# Changing a nanobody against a Kocuria helix-turn-helix regulator

The target is a helix-turn-helix transcriptional regulator from Kocuria.

Target sequence: MDSPARQPPELNYRAFGVAVGRMRRDRSLTLEGLAAASGVSRQTILNVENNHKTVSLDTAHRLAFALGVPLPELVGHLLEDGT

Starting nanobody (each chain is numbered sequentially): QVQLVESGGGLVQAGGSLRLSCAASGRTFDFYSMGWFRQAPGKEREIVGAISRSGVSTYYADSVRGRVTISRDYAQNTVYLQMNSLKPEDTAVYYCAAVRGGGRLLRRMRDGELYWGQGTQVTVSS

Every structure and every effect on binding described here comes from computation, not from experiment.

Mutant 1. D30N: a worse binder, by prediction. In the starting design, Asp30 of CDR1 forms a salt bridge with the target's Arg22. Asparagine keeps the size but drops the charge, and the mutant has no reliable pose, which suggests that a side chain this small depends on its charge here. The starting nanobody remains the working design.

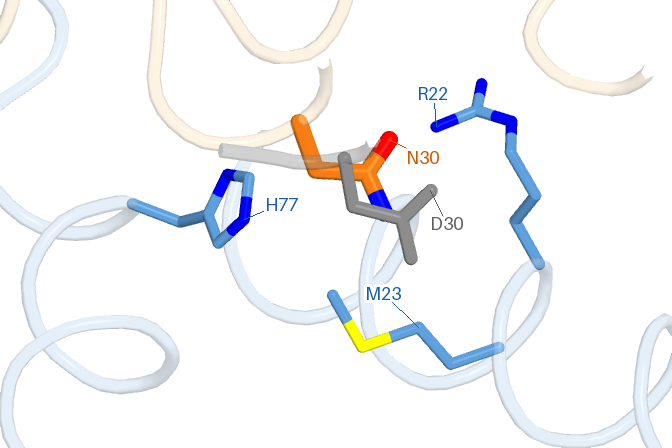
D30N near the target's Arg22, Met23 and His77, with the old side chain gray, the new one orange and target residues blue. Dashes in these pictures mark polar contacts in a single prediction; the text counts only contacts that most of the models share.

Mutant 2. If the binder is changed by D30E, R53K and R100G, it is predicted to bind less strongly. Arg53 of CDR2 and Arg100 of CDR3 both form salt bridges with the target's Glu73, and Arg53 also hydrogen-bonds to its His77. Lysine offers fewer hydrogen bonds and glycine no charge, so the grip on Glu73 may suffer. The pose is uncertain, and the changes are dropped.

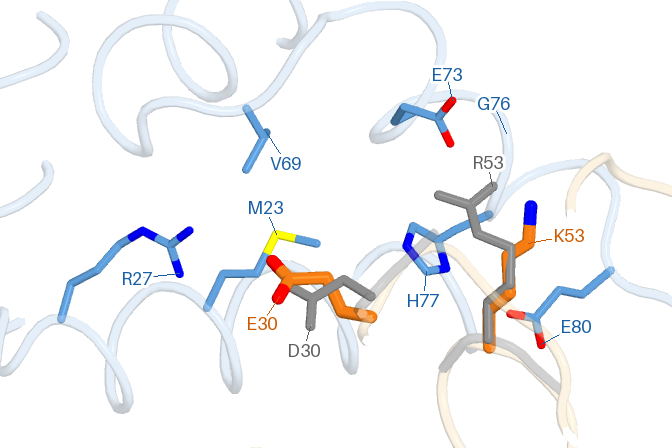
R53K and D30E near the target's Met23, Arg27, Glu73 and His77.

Mutant 3. The D30E mutant's predicted engagement with the target likely remains steady. The longer Glu30 keeps the salt bridge to the target's Arg22 and also reaches its Arg27, but lies near the like charge of its Asp26. Binder Gly103 loses a backbone hydrogen bond to target Leu79. Gains and losses seem to cancel, and Asp30 stays. This points to the other changes as the problem in mutant 2.

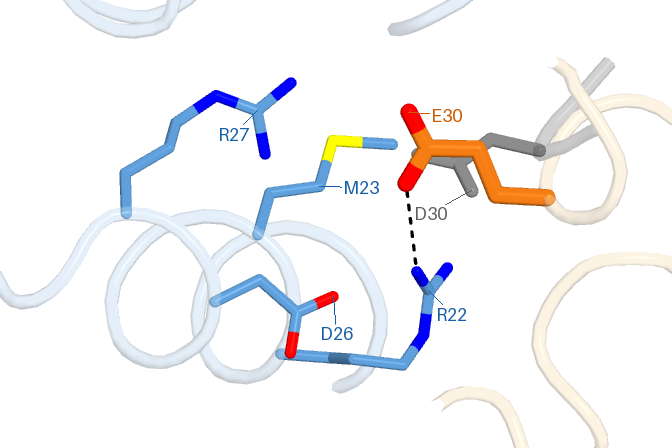
D30E with the target's Arg22, Met23, Asp26 and Arg27.

Mutant 4. If S54F is introduced, binding is expected to improve. Ser54 of CDR2 touches the target's Ala15 and hydrogen-bonds to its Glu80. Phe54 instead rests against Ala19, Arg22, Met23 and His77, where target helices meet. Burying this largely nonpolar surface probably outweighs the lost hydrogen bonds. Nearby, binder Ser57 switches from the target's Asp81 to Glu80, and binder Asp30 comes close to target Asp26. This mutant becomes the working design.

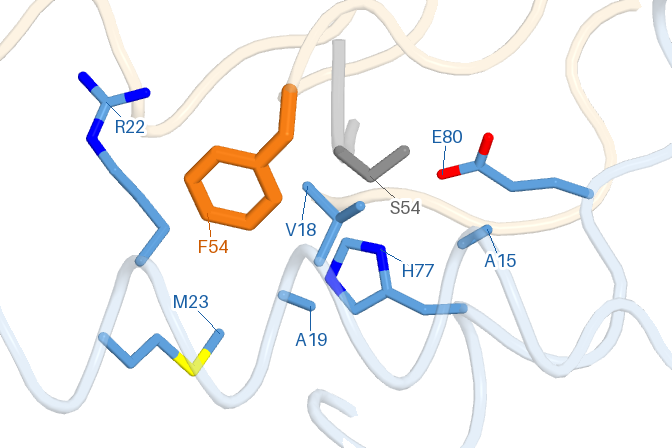
S54F with the target's Ala15, Ala19, Arg22, Met23, His77 and Glu80.

Mutant 5. Calculations indicate that D30E, V56L and L105T together strongly disfavor complex formation. Val56 of CDR2 fits against the target's Arg14, Ala15 and Val18, while Leu105 of CDR3 bonds to its Asp81 through the backbone. Leucine may be too long for the valine's place, but without a dependable pose or a separate test, that is a guess. None is kept.

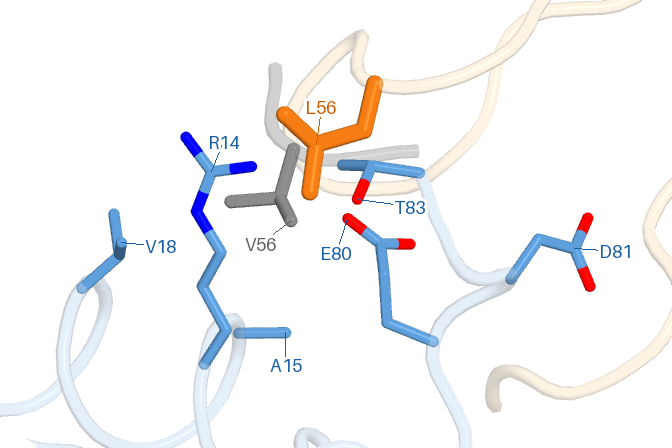
V56L near the target's Arg14, Ala15 and Val18.

Mutant 6. R53Y, V56E and S57R: a far worse binder in the prediction. These CDR2 changes remove the charge facing the target's Glu73, put an acid beside its nonpolar Ala15 and Val18, and replace the small serine at its Glu80 with a bulky residue. Any of these could explain why no convincing complex emerges. The working design stands.

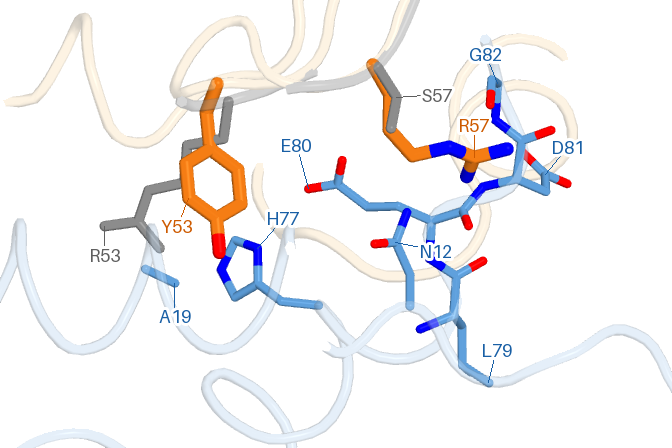
S57R and R53Y laid onto the earlier pose, near the target's His77, Glu80 and Asp81.

Mutant 7. If the binder is changed by R53Q, F54S, R110K and E113Y, it is predicted to bind much less strongly. Arg110 and Glu113 of CDR3 have no lasting target contact, whereas Arg53 pairs with the target's Glu73 and Phe54 covers its nonpolar patch. The mutant cannot be placed with confidence and is discarded. Given mutant 4, losing the ring probably contributes.

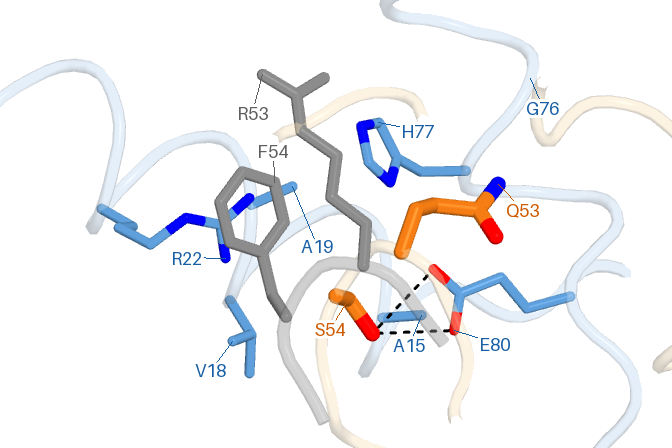
F54S and R53Q near the target's Ala19, Arg22, His77 and Glu80.

Mutant 8. The D30H mutant's modelled engagement with the target likely fades. His30 leans on the target's Asp26 and hydrogen-bonds to it, removing the like-charge pairing, but the salt bridge with target Arg22 is gone. The new contact apparently does not repay that loss, so Asp30 is retained.

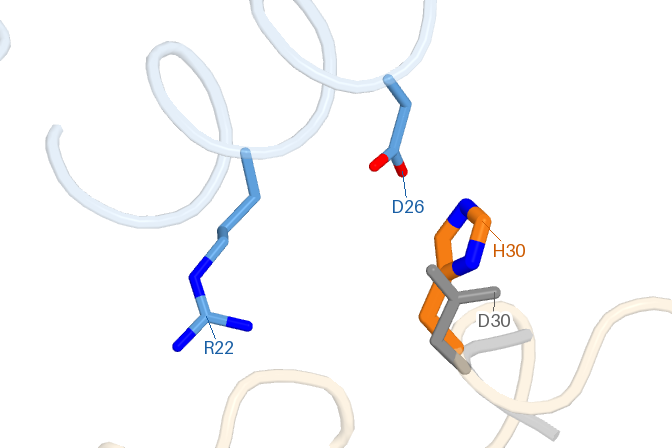
D30H with the target's Arg22 and Asp26.

Mutant 9. If R53M, F54S, R104N and R107L are introduced, binding is expected to weaken sharply. The binder again gives up both the Phe54 ring and the Arg53 salt bridge. In CDR3, Arg104 lies against the target's Leu79 and Asp81, while Arg107 has no regular partner. No trustworthy pose shows which loss matters most, and the set is dropped.

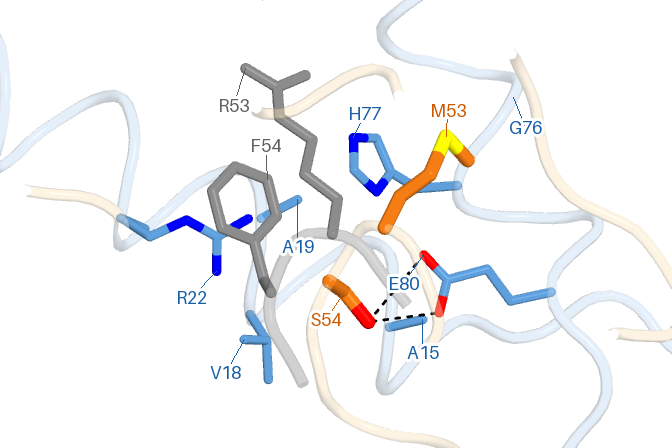
F54S and R53M near the target's Ala19, Arg22, His77 and Glu80.

Mutant 10. Calculations indicate that F54H strongly disfavors complex formation. Histidine keeps a flat ring but is smaller and more polar, and the mutant has no settled pose. Because this change comes alone, it suggests that the patch around the target's Ala19 and Met23 needs a hydrophobic partner, not just any ring. Phe54 stays.

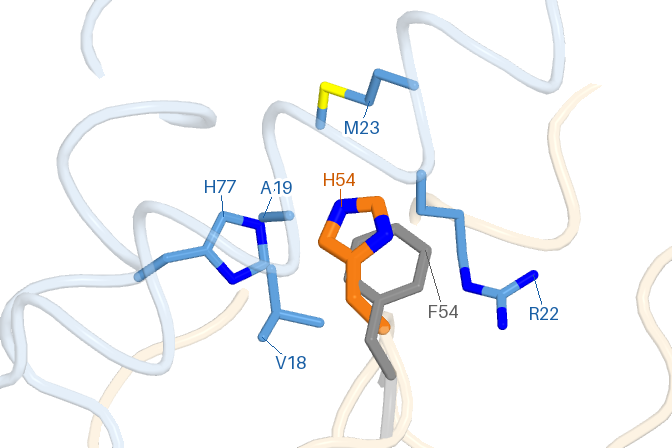
F54H near the target's Ala19, Arg22, Met23 and His77.

Mutant 11. D30W, S57G, G102R and R104E: a much worse binder, as computed. The side chains bonding to the target's Arg22 and Glu80 are replaced, and Gly102 of CDR3, which skims its Gly76 and His77, becomes bulky. Glu104 also brings a negative charge toward target Asp81. Crowding and repulsion are plausible, but the pose is unresolved. Nothing carries forward.

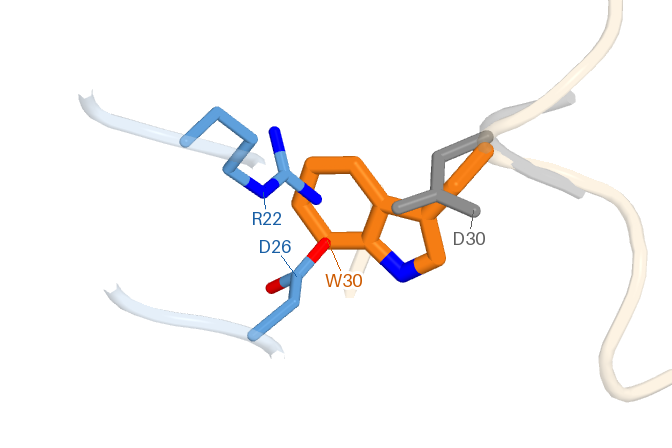
D30W laid onto the earlier pose, beside the target's Arg22 and Asp26.

Mutant 12. If the binder is changed by R53S, S57D, G102T and L105Y, it is predicted to bind far less strongly. Ser53 is too short to copy the arginine's contacts with the target's Glu73 and His77, and Asp57 puts an acid where serine bonds to its Glu80. The larger CDR3 residues may add strain. With no reliable pose these remain inferences, and the mutant is set aside.

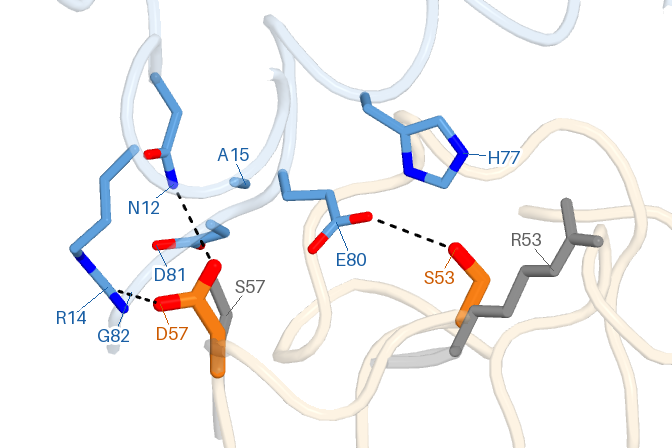
S57D and R53S near the target's His77, Glu80 and Asp81.

Mutant 13. The predicted engagement of the R53I, F54K and S57A mutant likely fades steeply. Ile53 and Ala57 lack the polar groups that meet the target's Glu73 and Glu80. Lys54 brings a positive charge to a mostly nonpolar site beside target Arg22, probably a poor match. No clear binding mode appears, and the working design is unchanged.

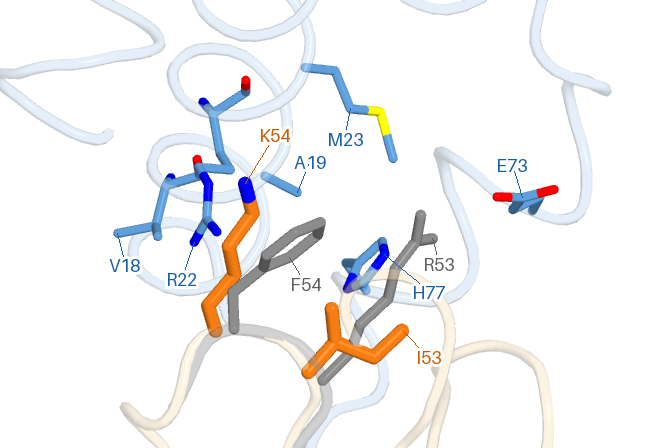
F54K and R53I laid onto the earlier pose, near the target's Arg22, Met23, Glu73 and His77.

Mutant 14. If D30F, R53Q and R107E are introduced, binding is expected to improve. Phe30 trades a salt bridge for broad contact with the target's Arg22, Met23 and Asp26, and ends the like-charge pairing. Gln53 gives up target Glu73 but hydrogen-bonds to His77 and lies against it. Glu107 has no stable contact. Binder Val56 loses touch with target Arg14, and binder Leu105 with target Asp81. Credit cannot be divided, but the Arg53 salt bridge is evidently dispensable in this setting. This becomes the working design.

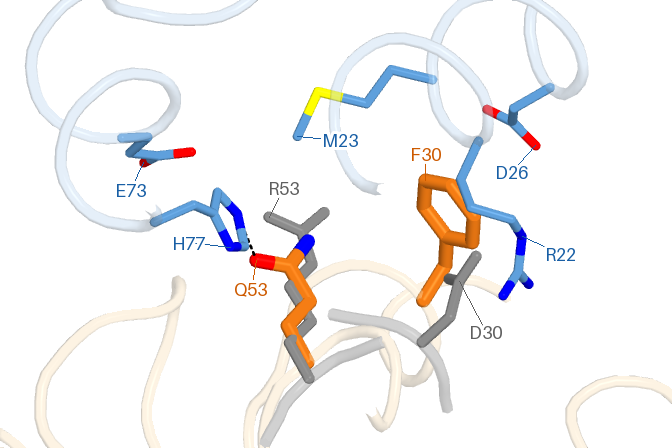
D30F and R53Q with the target's Arg22, Met23, Asp26, Glu73 and His77.

Mutant 15. Calculations indicate that F30V disfavors complex formation. Val30 only grazes the target's Arg22 and Asp26 and no longer reaches Met23. Being nonpolar seems insufficient: the side chain also needs the reach to cover this helix surface. Phe30 is kept.

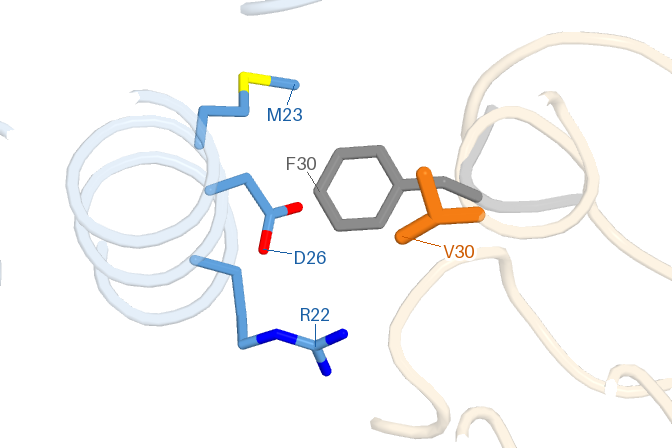
F30V with the target's Arg22, Met23 and Asp26.

Mutant 16. F30S, Q53F and F54S: a far worse binder, by prediction. Phe53 takes over part of the old Phe54 site, touching the target's Ala19, Met23 and His77, but cannot make the glutamine's hydrogen bond. Ser30 bonds to target Asp26, Ser54 returns to target Glu80, and binder Phe31 gains contact with target Met23 and Arg27. These contacts apparently cannot replace well-placed rings at 30 and 54, so the changes are dropped.

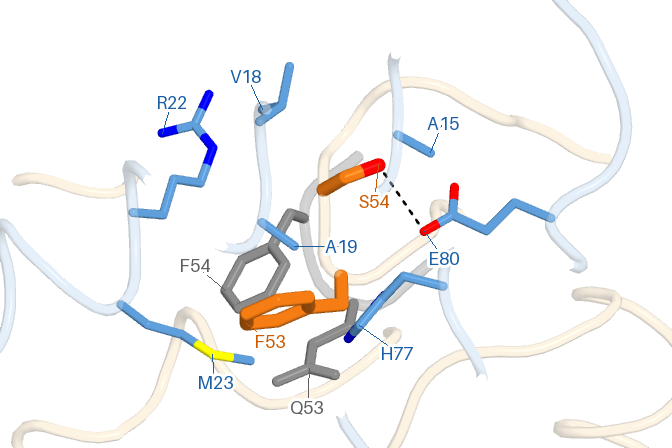
F54S and Q53F with the target's Ala19, Arg22, Met23, His77 and Glu80.

Mutant 17. If the binder is changed by S57R, G102T and G103M, it is predicted to bind much less strongly. Ser57 bonds to the target's Glu80, and both CDR3 glycines pass lightly over its Gly76, His77 and Glu80. Larger residues may crowd this area or restrict the loop's backbone, though no dependable pose confirms it. The small residues remain.

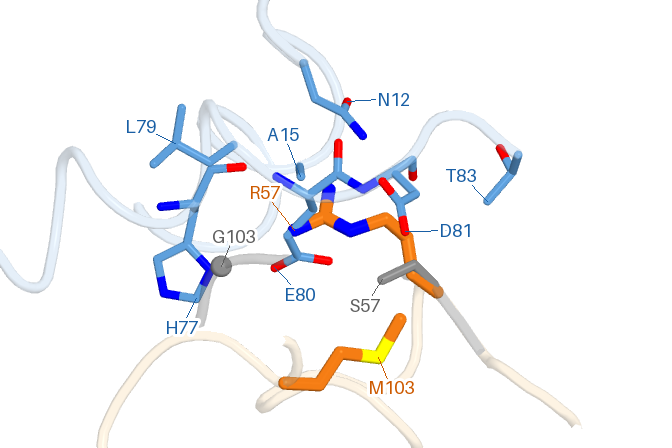
S57R and G103M laid onto the earlier pose, near the target's His77, Leu79, Glu80 and Asp81.

Mutant 18. The modelled engagement of the S57G, M109F, R110K and D111T mutant likely intensifies. Gly57 hydrogen-bonds to the target's Glu80 through its backbone, so the serine's hydroxyl is not required. CDR3 positions 109 to 111 make no persistent target contact before or after. They might influence the loop's shape, but the contacts do not explain the gain. All four changes enter the working design.

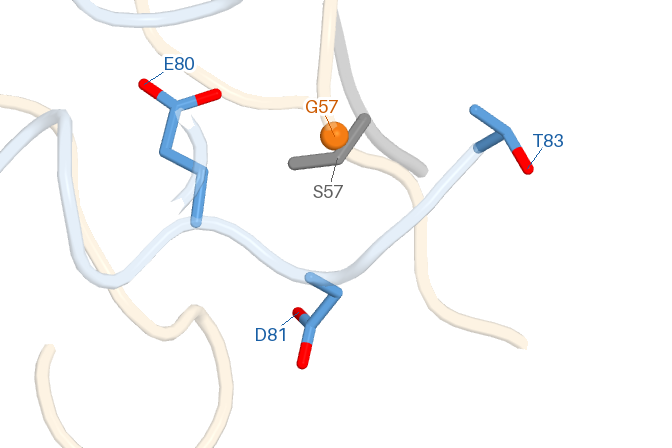
S57G with the target's Glu80, Asp81 and Thr83.

Mutant 19. If F30G, Q53F, V56G and R104S are introduced, binding is expected to weaken greatly. The glycines strip away contact with the target's Arg22, Asp26, Ala15 and Val18. Phe53 cannot keep the hydrogen bond to its His77, and Ser104 cannot keep the salt bridge that Arg104 now makes with its Asp81. These combined losses probably explain the lack of a credible pose, and the mutant is discarded.

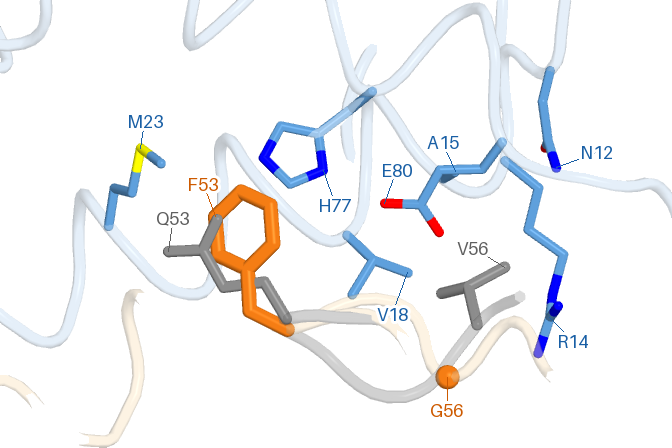
Q53F and V56G laid onto the earlier pose, near the target's Ala15, Val18, Met23 and His77.

The best design overall is mutant 18, which carries D30F, R53Q, S54F, S57G, R107E, M109F, R110K and D111T. It is predicted to bind far better than the start, with moderate confidence in the modelled interface.

Final sequence: QVQLVESGGGLVQAGGSLRLSCAASGRTFFFYSMGWFRQAPGKEREIVGAISQFGVGTYYADSVRGRVTISRDYAQNTVYLQMNSLKPEDTAVYYCAAVRGGGRLLERFKTGELYWGQGTQVTVSS

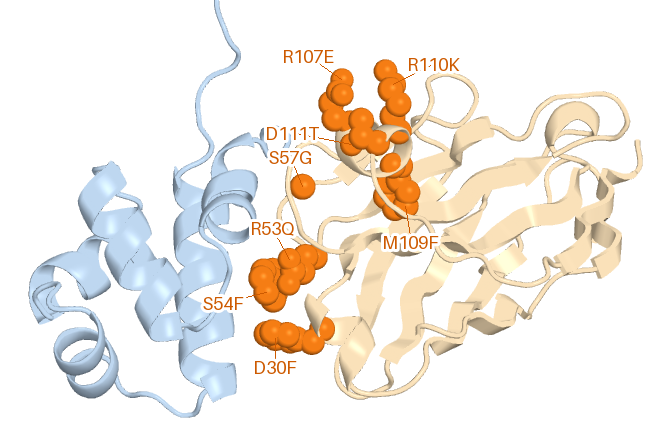
The whole final complex, with the target pale blue, the binder pale orange and side chains that differ from the start as orange spheres.

For this target, the predictions favor a hydrophobic center with polar contacts around it. The clearest preference is for phenylalanine at binder position 54, against the target's Ala19, Arg22, Met23 and His77. At position 30, phenylalanine over target Arg22 and Asp26 does better than valine, and an acid paired with Arg22 does better than asparagine or histidine. Binder Val56 covers target Ala15 and Val18, and framework Tyr74 rests against target Arg22.

Around this center, the favored design uses Gln53 to hydrogen-bond with the target's His77, and Ser52 and the Gly57 backbone to bond with its Glu80. Binder Arg27, Arg100 and Arg104 pair with target Asp26, Glu73 and Asp81, respectively. The predictions argue against polar residues at 54 and small nonpolar ones at 30. Less certainly, since these changes come only in groups, they also discourage replacing Val56, adding bulk at 57, 102 or 103, and placing acids opposite the target's Glu80 and Asp81.